# Reading a minibinder's interface with an ArsR-type protein

The target is a bacterial HTH ArsR-type domain-containing protein: MLCELHADMCKIFSHPVRLRILGALRDGEECVKEIARKLGVGFGTVSPHLLMMKRRGVLLSRKDANRIYYRLAAPRMLEAFDLIRDILSERIRKQAQIVGGTRS

The starting binder has 69 residues: SSEEEEEDEGDAEAYEQMEQKMDQEFDRIDAAMEEALAKASSGSSEEEVLAIYEATDDAYDQVVEEFQQ

Predicted complex (target, then binder):
Amino acid sequence: MLCELHADMCKIFSHPVRLRILGALRDGEECVKEIARKLGVGFGTVSPHLLMMKRRGVLLSRKDANRIYYRLAAPRMLEAFDLIRDILSERIRKQAQIVGGTRS
Amino acid sequence: SSEEEEEDEGDAEAYEQMEQKMDQEFDRIDAAMEEALAKASSGSSEEEVLAIYEATDDAYDQVVEEFQQ
Repeated sequence: MLCELHADMCKIFSHPVRLRILGALRDGEECVKEIARKLGVGFGTVSPHLLMMKRRGVLLSRKDANRIYYRLAAPRMLEAFDLIRDILSERIRKQAQIVGGTRS
Repeated sequence: SSEEEEEDEGDAEAYEQMEQKMDQEFDRIDAAMEEALAKASSGSSEEEVLAIYEATDDAYDQVVEEFQQ
């Protein structure tokens, strides 16, 4: 059960658009219009991902007037992705050092 | 931001219709997953259970792809 749930979460985040949505929600909730603007994509691209992420429990939504706002259901999720991002960034920097010479 | 809140009421309606259609598809996927898990209960290997979750995940992504048009 836990391994299956973990794999499900990893699957959700195996898409670049969904990773960018996480980034857009780092500082709190955002409406769909602002998420699309921050990602530089249209509603048609972002909306199905938001709805799927909401259905899968990664995001929560609320409606306020004529806007729909999304937020992370578990903000601590960003801590996990920041660690992964840090590891990947270090690998990229290490690769650049191998090609470009000495690290300092 | 507030100055553009009402201009999208038609777009908000379309968004809600998309959500309803997508939720209908997700409901079908969840029901199929629950049925498969129920059949797999006492006699299935971990591999069978994992395959059910993987098929469910793939089905969810297929719905996302269908609605990105």

The binder lays two helices across a hydrophobic patch formed by the target's Pro48, Leu51 and Met52. To one side lie the target's Val32, Ile68 and Tyr70. Its charged residues, including Asp8, Lys11, Lys54, Arg55 and Arg56, line the edges.

Every structure and effect on binding here comes from computation, not experiment. Each mutant makes two changes to the binder and is compared with the reference, the best design so far. Changes carry forward only when a mutant becomes the reference.

## Mutant 1

Q: What's the predicted effect of Glu4 to Gln and Met18 to Phe on binding?

A: Neutral, so the starting design remains the reference. The binder's Glu4 only grazes the target's Lys33, leaving little to lose. Phe18 keeps methionine's contacts with the target's Pro48 and Leu51 and adds Ser47. The ring seems to fit without offering an advantage.

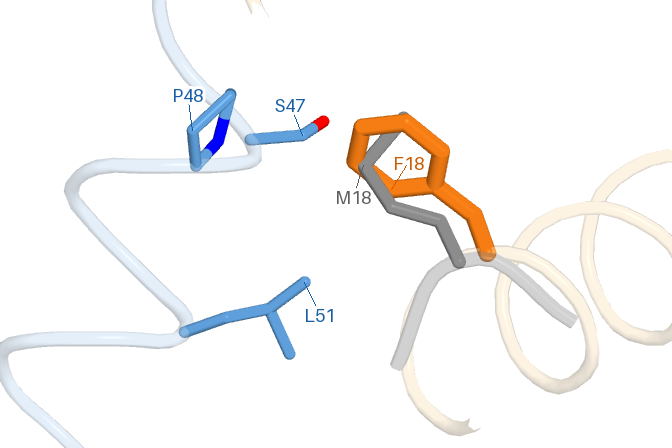
Met18 to Phe beside Ser47, Pro48 and Leu51, with the old side chain gray, the new one orange and target residues blue. Here and below, any dashes link polar atoms that lie close in one sampled model; the text goes by what most predictions agree on, which may be fewer bonds.

## Mutant 2

Q: Is the mutant with Glu6 to His and Glu65 to Asp predicted to hold the target more tightly?

A: Seemingly not; its grip stays similar, and the reference stands. Neither position, one in a loop and one in the second helix, makes lasting contact with the target before or after.

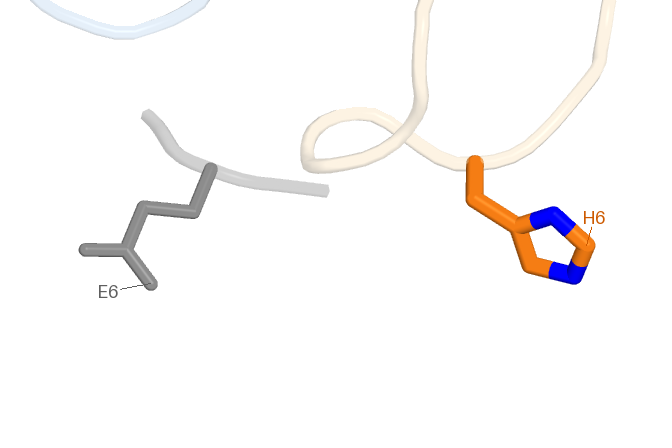
Glu6 to His, with the old binder laid onto the new pose and no target residue near enough to draw.

## Mutant 3

Q: Rate Asp27 to Glu with Val64 to Trp: helps, hurts or neutral?

A: Hurts, by prediction, and the mutant has no reliable modelled pose. In the reference, which stays, Asp27 pairs with the target's Arg55, and Val64 nestles against the target's Pro48, His49 and Met52. Glutamate keeps the charge, so crowding by tryptophan is the likelier cause, though untested alone.

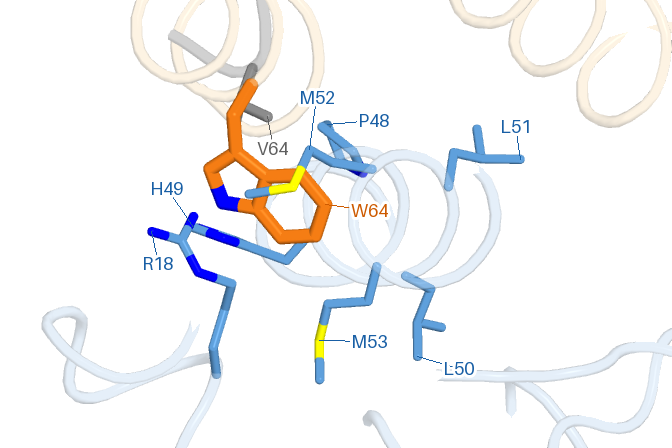
Val64 to Trp, laid onto the earlier pose, near the target's Pro48, His49 and Met52.

## Mutant 4

Q: What's the computed effect of Gly10 to Phe and Asp57 to His on binding?

A: Positive, by a large margin, making this the new reference. Gly10, in the binder's opening loop, has no side chain to offer. Phe10 reaches the target's Val32, Phe43 and Ile68, and its backbone hydrogen-bonds to the target's Asn66. Nearby, the binder's Ala12 gains contacts with the target's Asn66 and Ile68.

In the second helix, Asp57 forms a salt bridge with the target's Arg56 but sits close to the target's like-charged Asp8. His57 gives up both and hydrogen-bonds to the backbone of the target's Lys11. Burying hydrophobic surface and relieving repulsion could each contribute.

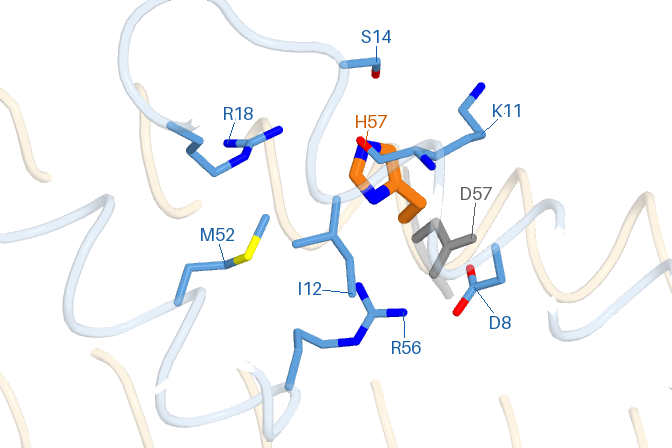
Asp57 to His among the target's Asp8, Lys11 and Arg56.

## Mutant 5

Q: Does the mutant with Phe10 to Asn and Phe26 to Val hold on more tightly in the model?

A: Seemingly not; its grip loosens greatly, and no trustworthy pose emerges. Two rings vanish together: Phe10 from the target's Val32, Phe43 and Ile68, and Phe26, in the first helix, from the target's Met52 and Arg55. The smaller replacements probably cannot cover those surfaces. The reference keeps both rings.

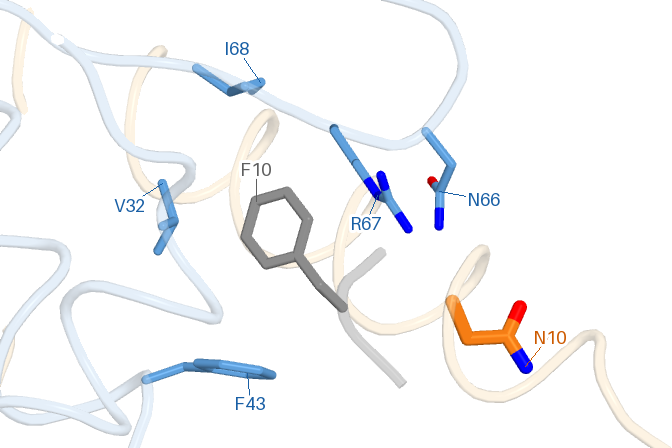
Phe10 to Asn, laid onto the earlier pose, near the target's Val32, Phe43 and Ile68.

## Mutant 6

Q: How do Glu19 to Leu and Asp58 to Gly rate: help, hurt or neutral?

A: They hurt predicted binding badly, leaving the pose uncertain and the reference in place. Glu19, in the first helix, touches the target's Leu51 and makes a salt bridge to its Lys54, which leucine cannot do. Asp58 has no persistent target contact in the reference, but glycine may destabilize the second helix.

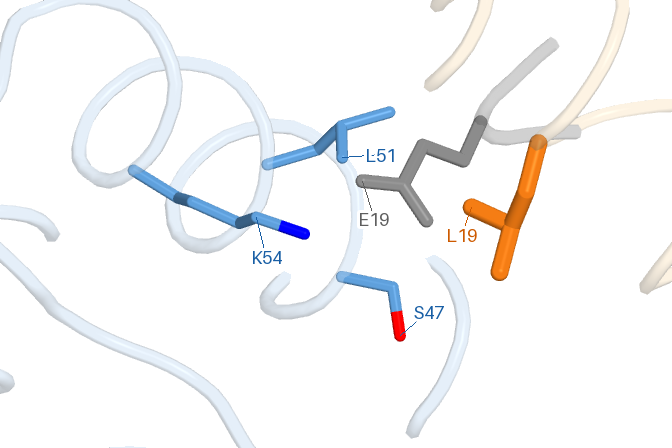
Glu19 to Leu near the target's Ser47, Leu51 and Lys54.

## Mutant 7

Q: How are His57 to Trp and Val64 to Met expected to affect binding?

A: Negatively, and heavily so; the reference stays. Trp57 hydrogen-bonds to the target's Asp8 and spreads over its Lys11, Ile12 and Met52, while Met64 keeps valine's partners. Elsewhere, the binder's Asp61 loses the target's Arg18, and the binder's Phe67 loses the target's Pro48. The extra bulk may shift the second helix.

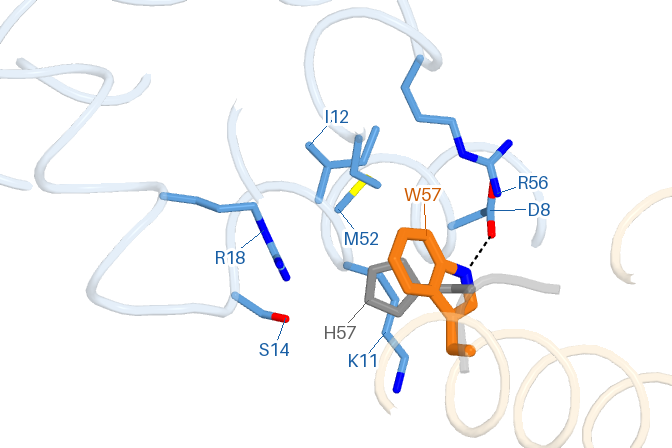
His57 to Trp beside the target's Asp8, Lys11, Ile12 and Met52.

## Mutant 8

Q: Do Tyr15 to Asn and Phe26 to Tyr tighten the predicted hold?

A: Seemingly not; the grip loosens, so neither is kept. Tyr15, in the first helix, spans the target's Val32, Ser47, Leu51, Ile68 and Tyr70, hydrogen-bonding to the last. Asn15 manages only a hydrogen bond to Ser47 and contact with Ile68. Tyr26 retains phenylalanine's partners, making the shrunken position 15 the stronger suspect.

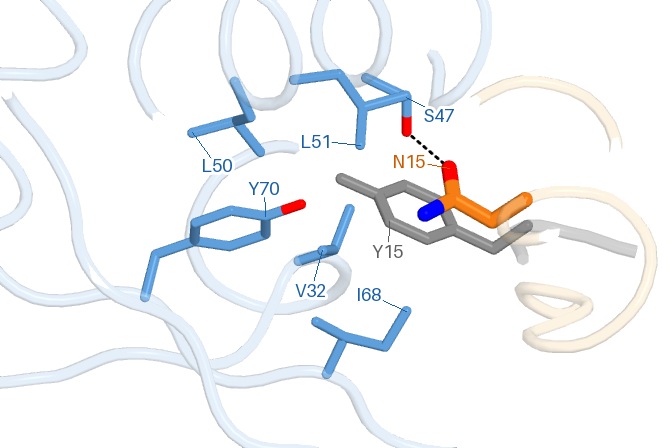
Tyr15 to Asn near the target's Val32, Ser47, Leu51, Ile68 and Tyr70.

## Mutant 9

Q: Rate Ala12 to Val with Tyr53 to Arg: helps, hurts or neutral?

A: Helps, according to the model, and this becomes the reference. At the start of the first helix, Val12 keeps alanine's contact with the target's Asn66 and Ile68 and extends to its Lys63 and Arg67. In the second helix, Tyr53 rests against the target's Glu4, whereas Arg53 forms a salt bridge with the target's Asp8. Fuller packing, charge pairing or both may outweigh the loss of backbone hydrogen bonds from binder positions 10 and 12 to the target's Asn66.

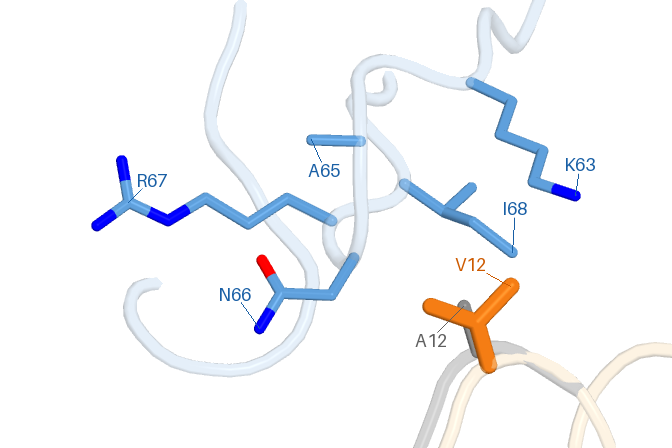
Ala12 to Val against the target's Lys63, Asn66, Arg67 and Ile68.

## Mutant 10

Q: What's the predicted effect of Met22 to Asn and Tyr60 to Phe?

A: Negative, and large; the reference holds. Met22, mid-way along the first helix, covers the target's Pro48 and Leu51, which the short, polar Asn22 merely brushes. Phe60 stays on the target's Arg56 but trades its Arg55 for Met52. The binder's Tyr15 also slips off the target's Leu51 and Tyr70, suggesting the disturbance spreads.

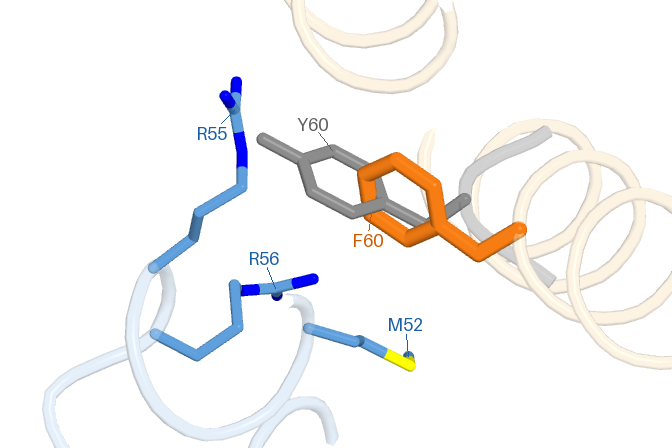
Tyr60 to Phe beside the target's Met52, Arg55 and Arg56.

## Mutant 11

Q: Is the mutant with Leu50 to Ile and Phe67 to Tyr expected to hold on more tightly?

A: Seemingly not; its grip stays similar, and the reference is unchanged. Ile50 sheds only a faint contact with the target's Glu4. At the end of the second helix, Tyr67 meets the target's Pro48 as phenylalanine does, so the hydroxyl appears tolerated.

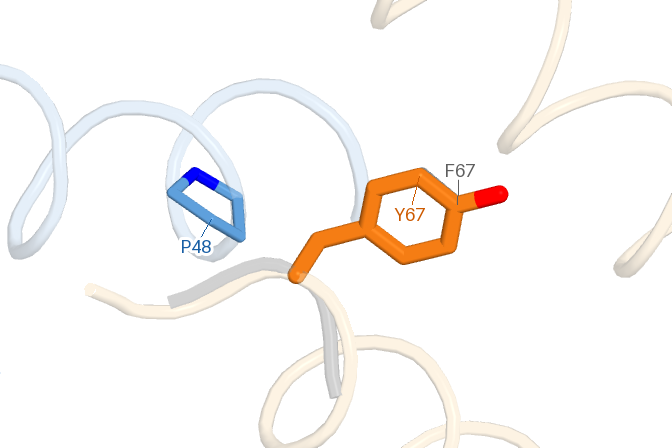
Phe67 to Tyr against the target's Pro48.

## Mutant 12

Q: Do Glu19 to Asp and His57 to Trp help, hurt or come out neutral?

A: They hurt computed binding and are dropped. Asp19 preserves the contacts with the target's Leu51 and Lys54. Trp57 again reaches the target's Asp8, Ile12 and Met52, but histidine's hydrogen bond to the target's Arg56 goes, as does the contact between binder Tyr60 and target Arg55. Both Trp57 mutants lose ground, hinting that the ring is too large, although the shorter Asp19 may also cost something.

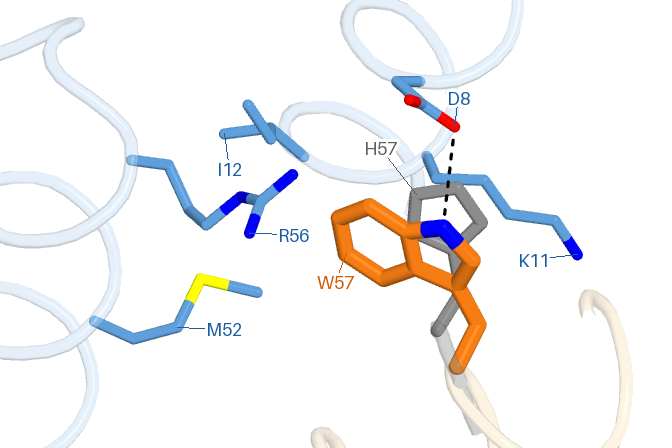
His57 to Trp among the target's Asp8, Lys11, Ile12, Met52 and Arg56.

## Mutant 13

Q: What's the modelled effect of Val64 to Ile and Phe67 to Ile on binding?

A: Negative, so the reference stays. Both isoleucines keep their predecessors' target partners: Pro48, His49 and Met52 for position 64, and Pro48 for position 67. The binder's Tyr60 loses the target's Arg55, and its Gln69 loses a backbone hydrogen bond to the target's Gly44. A poorer fit is plausible, but the contacts don't show which change is responsible.

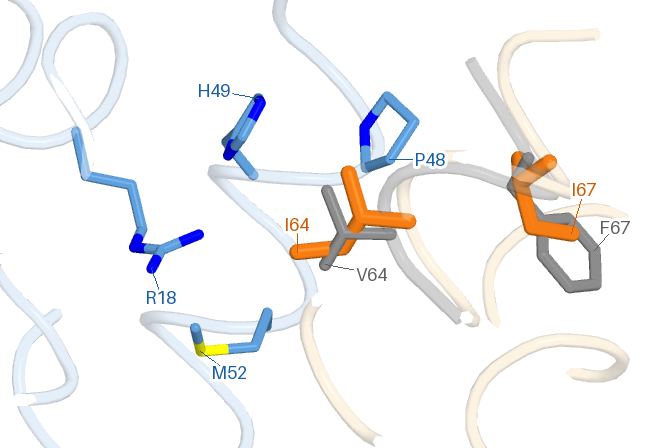
Val64 to Ile and Phe67 to Ile near the target's Pro48, His49 and Met52.

## Mutant 14

Q: Do Val12 to Leu and Glu16 to Gln give a tighter predicted hold?

A: Seemingly not; the grip stays similar, and neither carries forward. Leu12 keeps the target's Lys63, Asn66 and Ile68 while losing its Arg67. Gln16 gives up glutamate's salt bridge to the target's Lys63. That bridge looks dispensable, unless leucine is compensating.

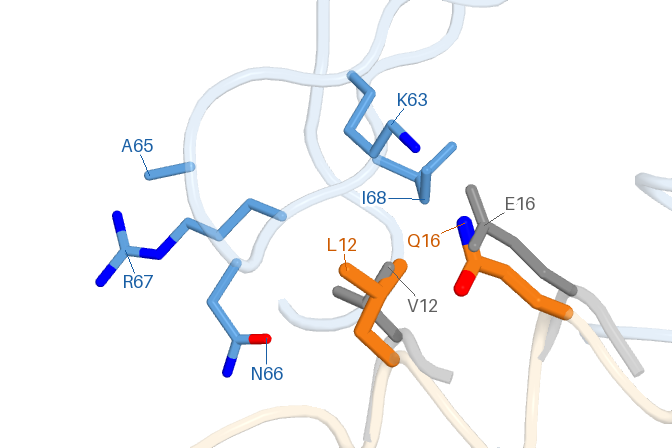
Val12 to Leu and Glu16 to Gln beside the target's Lys63, Asn66 and Ile68.

## Mutant 15

Q: Rate Glu19 to Lys with Arg53 to Tyr: helps, hurts or neutral?

A: Hurts, in the prediction, and the reference stands. Lys19 still touches the target's Leu51 but now brings a positive charge to the target's Lys54. Tyr53 returns to the target's Glu4, abandoning the bridge to its Asp8. Either lost charge pair could explain the decline.

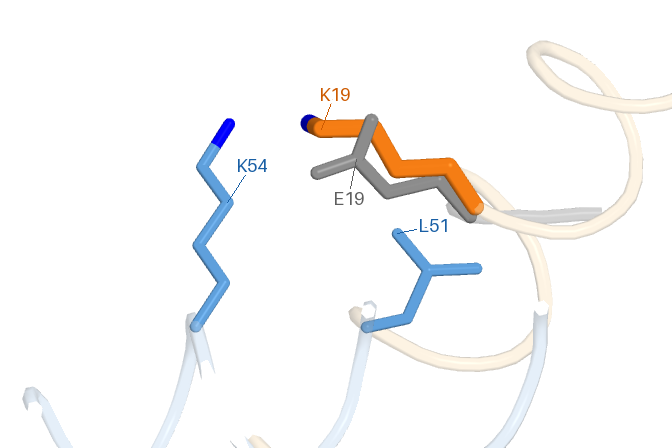
Glu19 to Lys beside the target's Leu51 and Lys54.

## Mutant 16

Q: What's the expected effect of Val12 to Ala and Val64 to Pro on binding?

A: Negative, so both valines stay. Ala12 regains its backbone hydrogen bond to the target's Asn66 but loses the target's Lys63 and Arg67. Pro64 keeps valine's partners, yet proline tends to distort helices. That might explain why the binder's Arg53, Tyr60 and Gln68 all lose interactions.

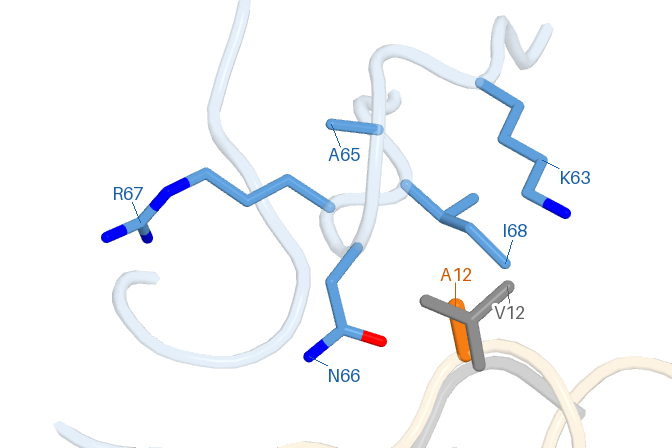
Val12 to Ala near the target's Lys63, Asn66, Arg67 and Ile68.

## Mutant 17

Q: Does the mutant with Phe26 to Glu and Gln68 to Leu hold on more tightly, as modelled?

A: Seemingly not; its grip loosens, and the reference remains. Glu26 forms salt bridges with the target's Arg55 and Arg56 but leaves its Met52. In the binder's tail, Leu68 touches the target's Thr45 and Pro48, but cannot make glutamine's hydrogen bonds to the target's His49 and Thr45 backbone. The new charge pairs apparently fail to repay these losses.

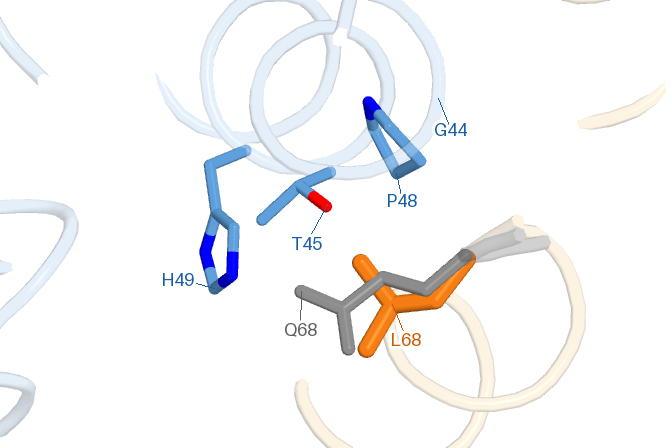
Gln68 to Leu near the target's Gly44, Thr45, Pro48 and His49.

## Mutant 18

Q: How do Tyr15 to Phe and Arg53 to Leu rate: help, hurt or neutral?

A: They hurt predicted binding and are not kept. Phe15 covers the same residues as tyrosine but lacks the hydroxyl that bonds to the target's Tyr70. Leu53 leans on the target's Glu4 and cannot pair with its Asp8. Either missing polar link may matter.

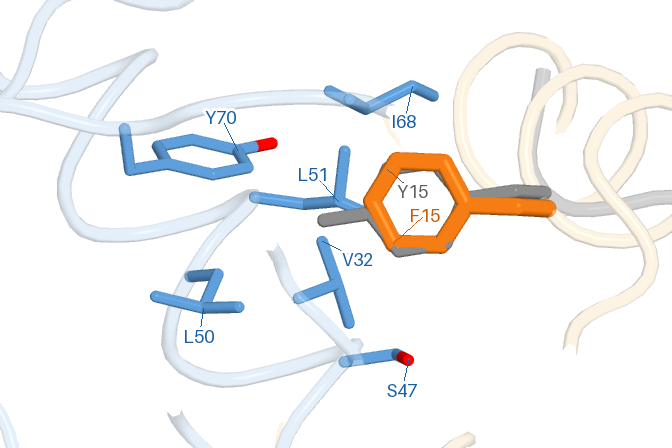
Tyr15 to Phe among the target's Val32, Ser47, Leu51, Ile68 and Tyr70.

## What this target wants

The best design is mutant 9, which carries Gly10 to Phe, Ala12 to Val, Tyr53 to Arg and Asp57 to His. Its modelled interface is confident, and its predicted binding is far better than the starting design's.

Its sequence is: SSEEEEEDEFDVEAYEQMEQKMDQEFDRIDAAMEEALAKASSGSSEEEVLAIREATHDAYDQVVEEFQQ

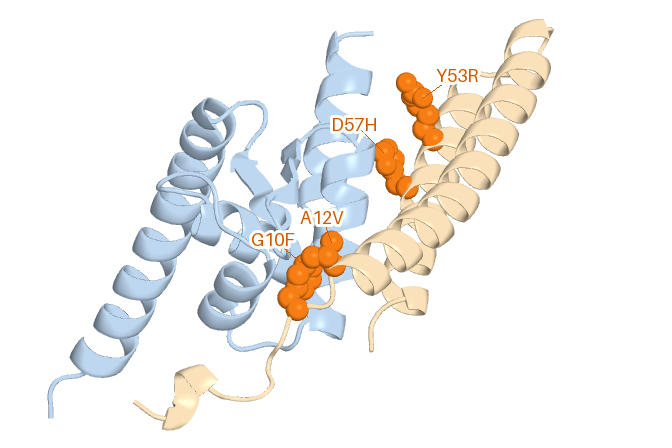
The final complex, with the target pale blue, the binder pale orange and side chains that differ from the start as orange spheres.

Since changes always come in pairs, preferences at single positions are inferences. The predictions favor broad hydrophobic coverage: binder Phe10 against the target's Val32, Phe43 and Ile68, valine or leucine at 12, and Tyr15 with both ring and hydroxyl. Over the target's central Pro48, Leu51 and Met52, they favor the binder's Met22 and Phe26, a compact Val64 and an aromatic ring at 67.

Around the rim, they favor complementary polar groups: binder Glu19 facing target Lys54, Arg53 facing target Asp8, His57 and Tyr60 beside target Arg56, and Gln68 bonding to target Thr45 and His49. The binder's Asp23, Asp27 and Asp30 also pair with target Arg55, though they are scarcely tested.

The predictions argue against small polar residues on the hydrophobic patches, like charges placed face to face, glycine or proline within the second helix, and extra bulk at binder positions 57 and 64, even when it touches more of the target.